# Substitutions in an antibody Fv designed against a Burkholderiaceae glutaredoxin family protein

The starting design was an antibody Fv modelled against a glutaredoxin family protein from Burkholderiaceae, with both variable domains resting on the target. All structures and binding outcomes described here came from computational prediction, and none was measured experimentally.

Target sequence: MTKVASLTLYGRVWCHLCEDMRAALEPLLAEFGAQVTVIDVDTDPLLEARYNERVPVLVCDGVELCHYHFDEVRVRAALAAHATLAS

Starting design: VH: QVQLKQSGPGLVQPSQSLSITCTVSGFSLARYSVHWVRQSPGKGLEWLGVIRRVGRTYYNTPFTSRLSINKDNSKSQVFFKMNSLQSNDTAIYYCARRDHNSDDDVDYWGQGTLVTVSA VL: DILLTQSPVILSVSPGERVSFSCRASQSIDNDLHWYQQRTNGSPRLLIKYASESVDGIPSRFSGSGSGTDFTLSINSVESEDIADYYCQQTEDVIRTFGAGTKLELK

The two are predicted to dock like this:
């Protein structure tokens, strides 16, 4: 099992902001050796009810880091903290 | 290219039902939510409800007992029905496409339907 | 329900002046606040989304700021075409709400 930080991106298909967030996240995933799981909120009624018009949302360890637009400072801090714990 | 065209009656008797059809073009109802908003001189803008792309509806609390919103994706139509109208329901009623997470960051509104409930 | 309080009710300014519109939420709504303009006999028009994000086709003199509970719409040099009512709307809650509006008029 790798000690890779794992993020969750809640989004949907046909979503420009979701694509923008994924693109902004990619360099940090590469830098920290982290990965992201992308979840389409429209595939789960509970997620659709919770997140529909409030996507994209980026989460690490159950904590929301940012939504709509990428927050590099918060995401970088979370990835750095996760890497320290995993080492 | 995105258009929302509204139809429906302009004059309604008290206690009757209001029905408005919003016919959309330039986008798919399977991909976008459609919202309903009304505006009156006394209350300003008032959000009424939404039908989401998956068909789930949410209604503003005062309207839950008398408002229903439905759609037919294949006909590109959204159907707004409100029962038991009273004089304070006199307003301009709008359908609007608003999806903050879409490729289109321009908000689109129907032309409005003036509804007058006679005293 | 999330209440949005707009102030003042009326703003009277001369052309070329800077003007600011206030919107205060009854609880934190992060950046889920949007500003609309409505001219007489017109449909509402989106001016600013997500508190501060520009909208295509809107003049650059319009800007927004704030987060949490306190939000501001600004016009840095008012033009006569800006005479309108201005509304804030929150989308943090599934049940959307609008403020009561601020009327912009010329002296």
């Amino acid at each position: 099992m790798t000690k890779v930080a794992s993020l969750t991106l809640y989004g949907r298909v046909w979503c420009h902001l979701c694509e923008d967030m994924r693109a902004a996240l990619e360099p940090l995933l590469a830098e920290f050796g982290a990965q992201v799981t992308v979840i389409d909120v429209d595939t789960d009624p509970l997620l659709e009810a919770r997140y529909n018009e409030r996507v994209p949302v980026l989460v690490c360890d159950g904590v929301e880091l940012c939504h709509y637009h990428f927050d590099e400072v918060r995401v970088r801090a979370a990835l750095a903290a996760h890497a320290t714990l995993a080492s | 290219q995105v258009q929302l065209k509204q139809s429906g009656p302009g004059l309604v008797q008290p206690s009757q039902s209001l029905s408005i059809t919003c016919t959309v073009s330039g986008f798919s109802l399977a991909r976008y939510s459609v919202h309903w908003v009304r505006q009156s001189p006394g209350k300003g803008l008032e959000w009424l409800g939404v039908i989401r792309r998956v068909g789930r509806t949410y209604y503003n609390t005062p309207f839950t007992s008398r408002l229903s919103i439905n759609k037919d994706n294949s006909k590109s139509q959204v159907f707004f029905k409100m029962n038991s109208l009273q004089s304070n329901d006199t307003a301009i009623y709008y359908c609007a496409r608003r999806d903050h997470n879409s490729d289109d960051d321009v908000d689109y509104w129907g032309q409005g339907t003036l509804v007058t409930v006679s005293a | 329900d999330i209440l949005l309080t707009q102030s003042p009710v009326i703003l009277s300014v001369s052309p070329g002046e800077r003007v600011s519109f206030s919107c205060r939420a009854s609880q934190s709504i992060d950046n889920d606040l949007h500003w609309y303009q409505q001219r007489t006999n017109g449909s509402p028009r989106l001016l600013i989304k997500y508190a501060s994000e520009s909208v295509d086709g809107i003049p650059s003199r319009f800007s927004g700021s704030g987060s949490g509970t306190d939000f501001t719409l600004s016009i840095n040099s008012v033009e006569s075409e800006d005479i309108a009512d201005y509304y804030c709307q929150q989308t943090e809650d599934v049940i959307r709400t609008f403020g009561a509006g601020t009327k912009l008029e010329l002296k």

Numbering is sequential along each chain and follows no antibody scheme. Binder residues are marked VH or VL, and unmarked residues belong to the target.

CDR-H2 faced an acidic helical stretch, where VH R53 formed a salt bridge with D42, and VH R52 and VH R56 paired with E48. VH R31 lay against W14, while CDR-H3 reached C15, H16 and V55. In the other domain, VL R96 paired with E53, VL D30 and VL D32 paired with target R54, and CDR-L1 and CDR-L2 met the H67–H69 loop. Each mutant was compared with the best design up to that point, called the reference.

## VH R52K/V54R

Relative to the starting design, VH R52K/V54R improved predicted binding. VH R52 had formed a salt bridge with E48 and rested against N52, whereas the lysine lay along E48 and hydrogen-bonded to N52, close to the like-charged R12. VH V54 had contacted D42 and E48; the arginine reached the D42 backbone and formed a salt bridge with D40. Extra positive charge plausibly suited this acidic patch, although neither substitution was tested alone. The mutant became the reference.

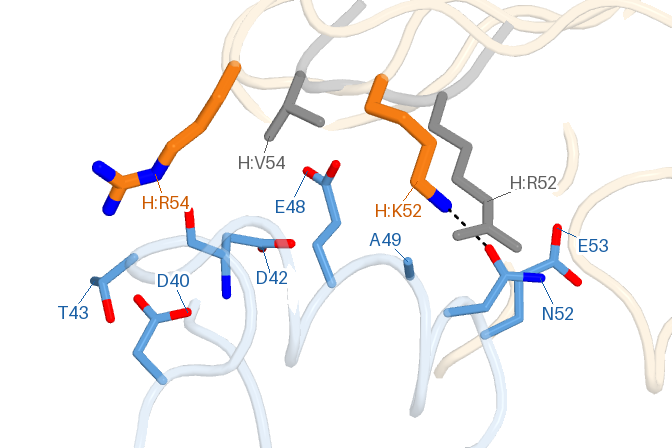
VH R52K/V54R, with old side chains in gray, new ones in orange and target residues, including D40, D42, E48 and N52, in blue. In every panel, a dashed line is a polar contact in that particular model; the text goes by what most predictions agree on, which may be fewer bonds.

## VH R31D

The predicted change in binding for VH R31D was a large decrease. The CDR-H1 arginine had lain against W14, and without it the Fv could not be placed reliably on the target. A long cationic side chain suits an indole ring, and the short, negative aspartate was probably a poor replacement.

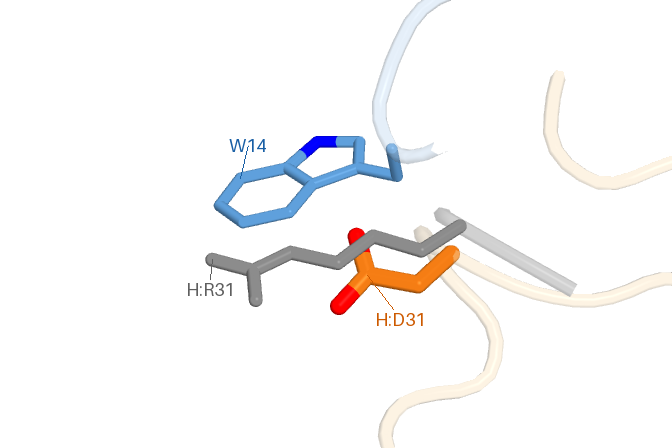
VH R31D beside target W14.

## VH R31D/VL D93N

Set against VH R31D/VL D93N, the reference was predicted to be by far the better binder. VH R31 had contacted W14, while VL D93 in CDR-L3 had only grazed N52. The mutant gave no dependable binding geometry. Since VH R31D alone had done the same, the effect of VL D93N could not be judged.

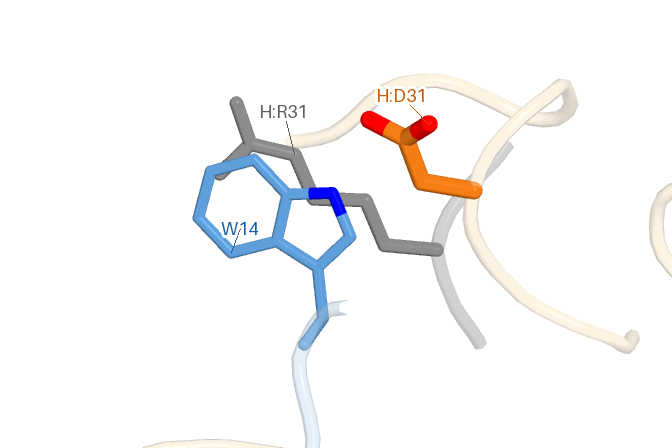
The VH R31D substitution, shown with target W14.

## VL Y50H

With VL Y50H, predicted binding came out stronger than for the reference. Both rings rested against Y68 from CDR-L2. Elsewhere, VL N31 gained contact with Y68, VH Y58 met E48, and VH N101 hydrogen-bonded to the V55 backbone, while VH R53 lost its packing against R12 and D42. The smaller ring may have let the Fv settle more favorably against the Y68 loop. The substitution was carried forward.

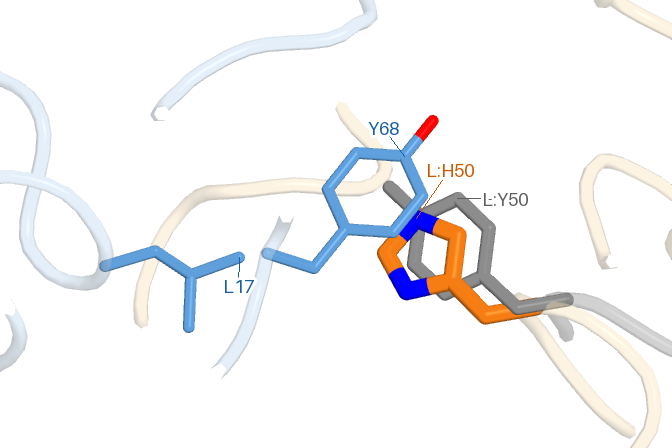
VL Y50H with target L17 and Y68.

## VH R31K/R56V

Modelled binding deteriorated sharply with VH R31K/R56V. VH K31 kept the contact with W14. VH R56, however, had lain across P45 and E48, hydrogen-bonded to the D42 backbone and formed a salt bridge with E48, which the valine scarcely reached. VH K52 gained a salt bridge with E48, and VL E92 lost one with target R54. The contacts suggested VH R56V as the costlier substitution, but this mutant did not separate the two.

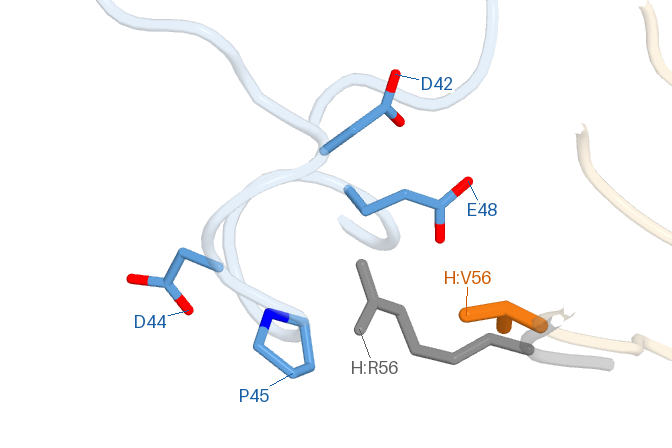
VH R56V with target D42, D44, P45 and E48.

## VL R96L

VL R96L produced an increase in predicted binding. The CDR-L3 arginine had formed a salt bridge with target E53, whereas leucine only brushed N52 and E53. In CDR-H2, VH R53 regained packing against D42, and VH R54 met T43. Burying a charge carries a desolvation cost, which the original salt bridge may not have repaid. This mutant became the reference.

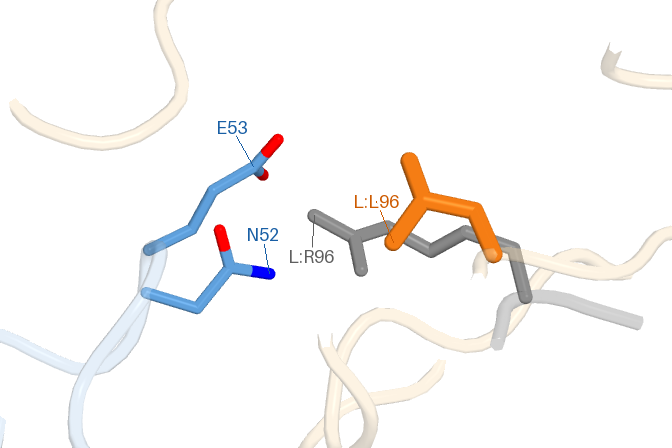
VL R96L with target N52 and E53.

## VL H50P

The VL H50P mutant was expected to match the reference as a binder. Proline contacted Y68 as histidine had; VL N31 lost its contact with Y68, and VH H100 gained one with target E53. An aromatic ring thus appeared unnecessary here, consistent with a preference for residues smaller than tyrosine. The reference kept histidine.

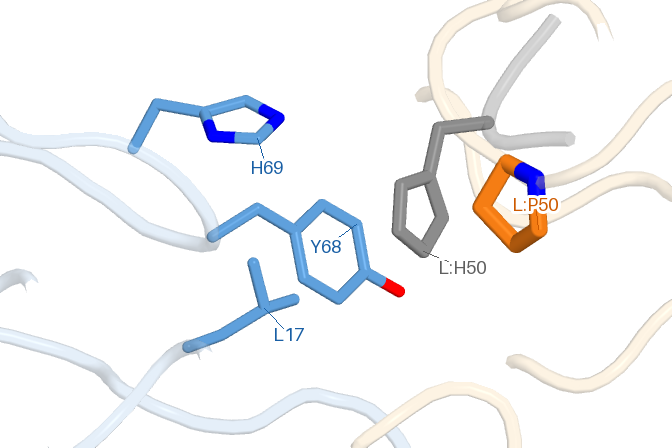
VL H50P with target L17, Y68 and H69.

## VH N101H

With VH N101H, computed binding was about equal to that of the reference. The CDR-H3 asparagine had contacted C15 and L17, made main-chain hydrogen bonds with H16 and L17, and bonded to the V55 backbone. Histidine instead lay against R12 and C15. The contacts did not explain why losing those hydrogen bonds cost so little. The substitution was not retained.

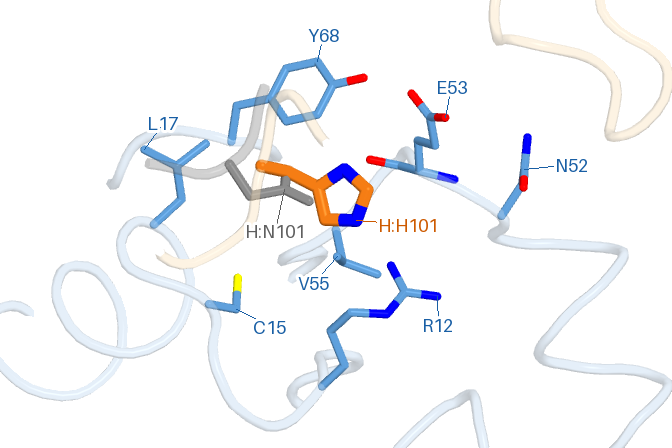
VH N101H among target residues including R12, C15, L17 and V55.

## VH R54K

Predicted binding remained essentially unchanged with VH R54K. Arginine had rested against D42 and T43, and lysine kept only the D42 contact. A close approach between the like-charged VH D103 and D20 also disappeared. Positive charge near the acidic helix may have mattered more than the exact side chain carrying it. Arginine stayed in the reference.

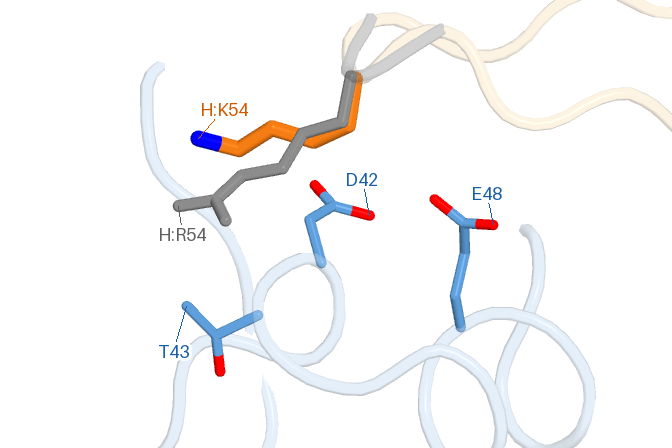
VH R54K with target D42, T43 and E48.

## VH R56E

For VH R56E, the prediction was a steep decrease in binding. Arginine had spanned P45 and E48 and formed a salt bridge with the latter, while the mutant could not be positioned with confidence. Reversing the charge presumably turned attraction to E48 into repulsion.

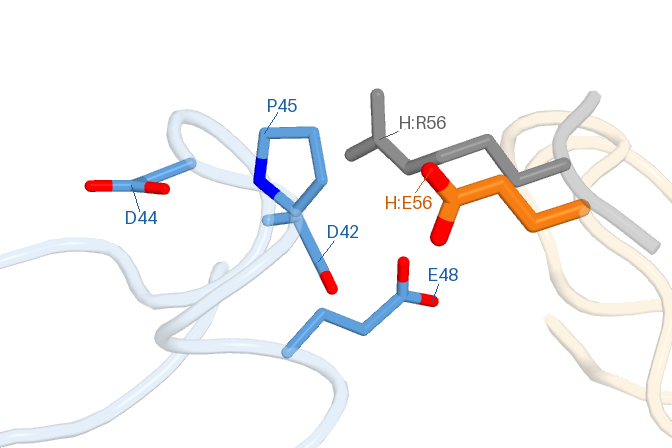
VH R56E with target D42, D44, P45 and E48.

## VH R56F

The reference was predicted to bind far better than the VH R56F mutant. Phenylalanine preserved the packing against P45 and E48 but could not form the salt bridge, and VH R54 lost contact with T43. Together with the valine and glutamate mutants, this suggested that covering the helix was insufficient and that VH position 56 needed a positive charge reaching E48.

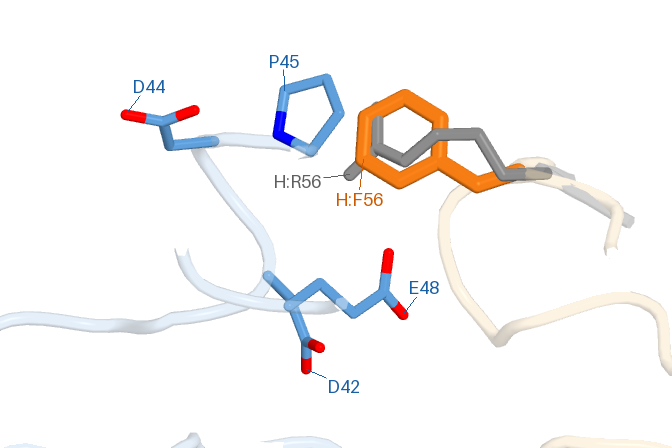
VH R56F with target D42, D44, P45 and E48.

## VH H35F/R53P

With VH H35F/R53P, predicted binding came out much weaker. Both histidine and phenylalanine at VH position 35 made only marginal contact with target E53. VH R53, despite lying close to R12, had formed a salt bridge with D42 and a hydrogen bond to the V13 backbone; proline made no persistent contact. That loss, or a distortion of CDR-H2 by proline, was a likely cause, although a contribution from VH H35F could not be excluded.

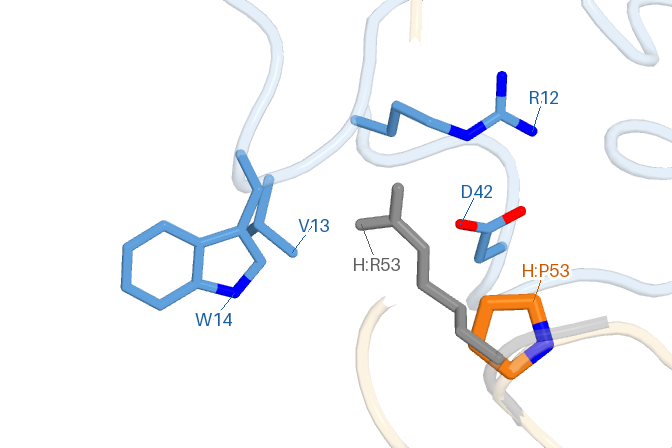
VH R53P with target R12, V13, W14 and D42.

## VL E92Q

Relative to the reference, modelled binding held steady with VL E92Q. Glutamate and glutamine each made only glancing contact with target R54, and VH N101 lost its hydrogen bond to the V55 backbone. The charge at this CDR-L3 position appeared to contribute little in this background. The substitution was not carried forward.

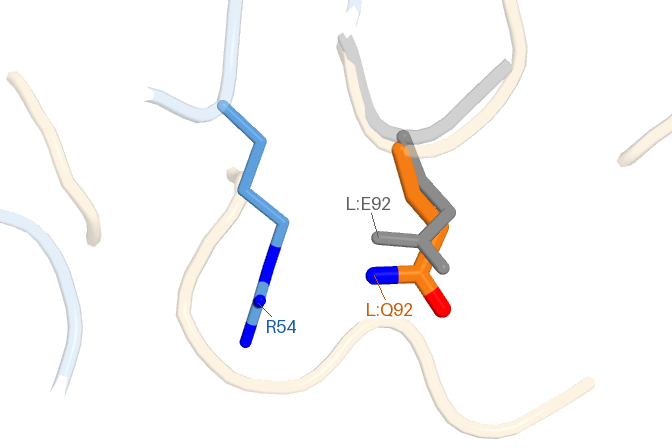
VL E92Q beside target R54.

## VH K52R/VL H50Y

VH K52R/VL H50Y, which restored two starting residues, gave a large decrease in predicted binding. VH K52 had hydrogen-bonded to N52, whereas arginine bonded to the E48 backbone and lay against E48 and N52. VL Y50 contacted L17 as well as Y68. CDR-L1 gained contacts with H67, but VH R54 lost T43 and VL V94 lost N52. The result agreed with the earlier benefit of VL Y50H, though the share due to VH K52R was unresolved and the contacts did not account for the size of the drop.

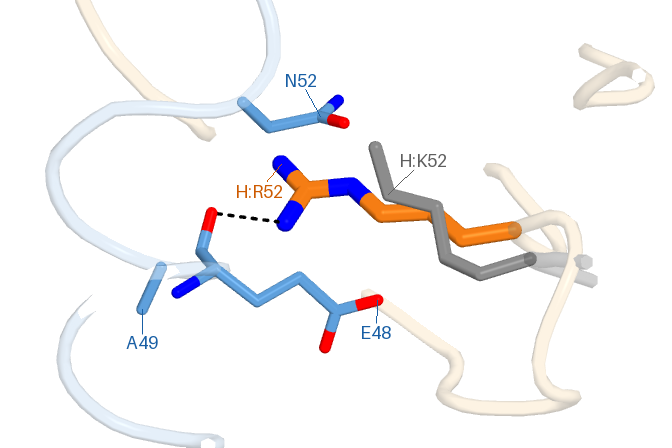
VH K52R with target E48, A49 and N52.

## VL N31L/V94M

Compared with VL N31L/V94M, the reference was expected to remain the better binder. VL N31 in CDR-L1 had hydrogen-bonded to H67 and rested against Y68, while leucine merely skimmed H67. In CDR-L3, methionine kept the valine's contact with N52 and added A49. Losing the polar contact may have outweighed the added packing, but neither substitution was examined separately.

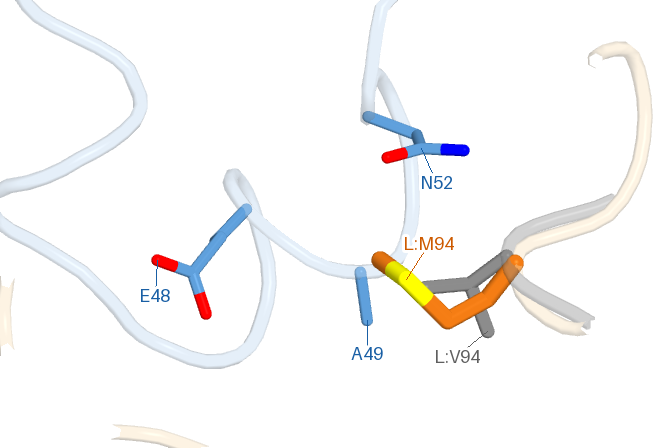
VL V94M with target E48, A49 and N52.

## VH R54W

With VH R54W, computed binding was weaker than for the reference. Arginine had contacted D42 and T43; tryptophan lay against W14 and D42 and hydrogen-bonded to the latter. Its neighbors lost packing, VH K52 against E48 and VH R53 against D42. The new contacts apparently did not compensate for the missing charge and the disturbance of adjacent residues.

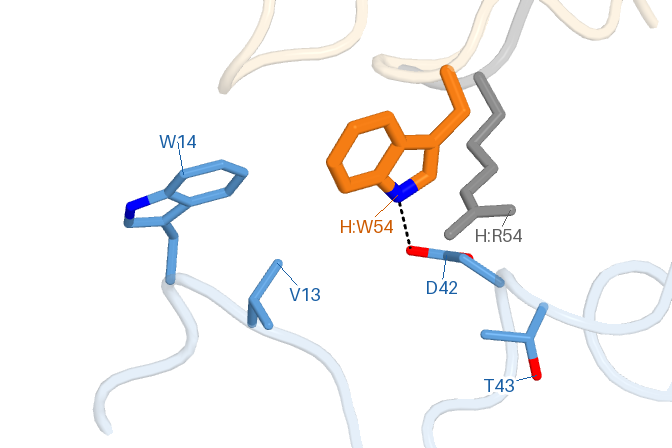
VH R54W with target V13, W14, D42 and T43.

## VH R54I

Predicted binding deteriorated with VH R54I. Isoleucine retained the contact with D42 but not T43. VH R53 gained a salt bridge with D40 while losing its hydrogen bond to the V13 backbone, and VH Y58 lost contact with A49. Since lysine was tolerated and both uncharged replacements fared worse, positive charge seemed the useful property here.

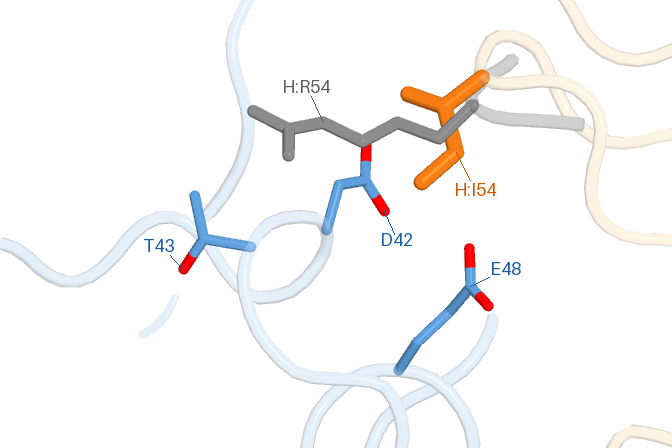
VH R54I with target D42, T43 and E48.

## Final design: VH R52K/V54R and VL Y50H/R96L

The best design carried VH R52K/V54R and VL Y50H/R96L. It was predicted to bind far better than the starting design, and its interface was modelled with moderate confidence.

Final sequence: VH: QVQLKQSGPGLVQPSQSLSITCTVSGFSLARYSVHWVRQSPGKGLEWLGVIKRRGRTYYNTPFTSRLSINKDNSKSQVFFKMNSLQSNDTAIYYCARRDHNSDDDVDYWGQGTLVTVSA VL: DILLTQSPVILSVSPGERVSFSCRASQSIDNDLHWYQQRTNGSPRLLIKHASESVDGIPSRFSGSGSGTDFTLSINSVESEDIADYYCQQTEDVILTFGAGTKLELK

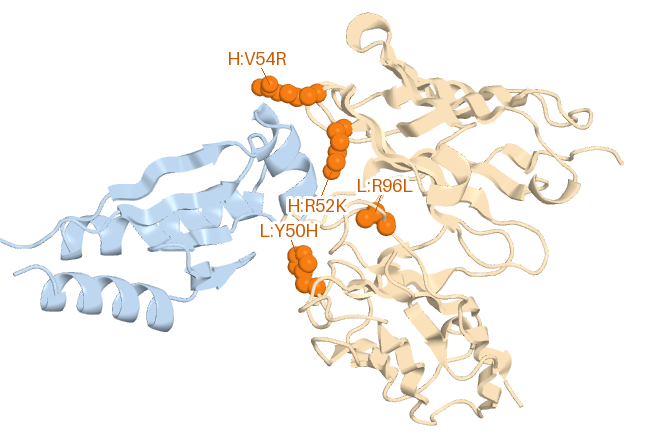
The final complex, with the target in pale blue, the binder in pale orange and side chains that differ from the start as orange spheres.

## What the predictions favored

The predictions favored a positively charged CDR-H2 against the acidic surface around D42 and E48. The clearest preferences were for arginine at VH position 56, paired with E48, and arginine or lysine at VH position 54, beside D42. Arginine at VH position 53 and lysine at VH position 52 were also supported, but only by double mutants. Against W14, VH position 31 strongly favored arginine over aspartate.

In VL, histidine or proline suited position 50 beside Y68, and leucine was preferred to arginine at position 96 despite the lost salt bridge. The hydrogen bond from VL N31 to H67 appeared worth keeping, again on evidence from a double mutant. VL D30 and VL D32 paired with target R54 in both the starting and final designs but were never varied. VH N101H and VL E92Q were tolerated without predicted gain.

The predictions argued against acidic residues at VH positions 31 and 56, hydrophobic replacements for the CDR-H2 arginines and tyrosine at VL position 50. Proline at VH position 53 was probably also unfavorable. Along the acidic helix, complementary charge appeared to matter more than packing alone.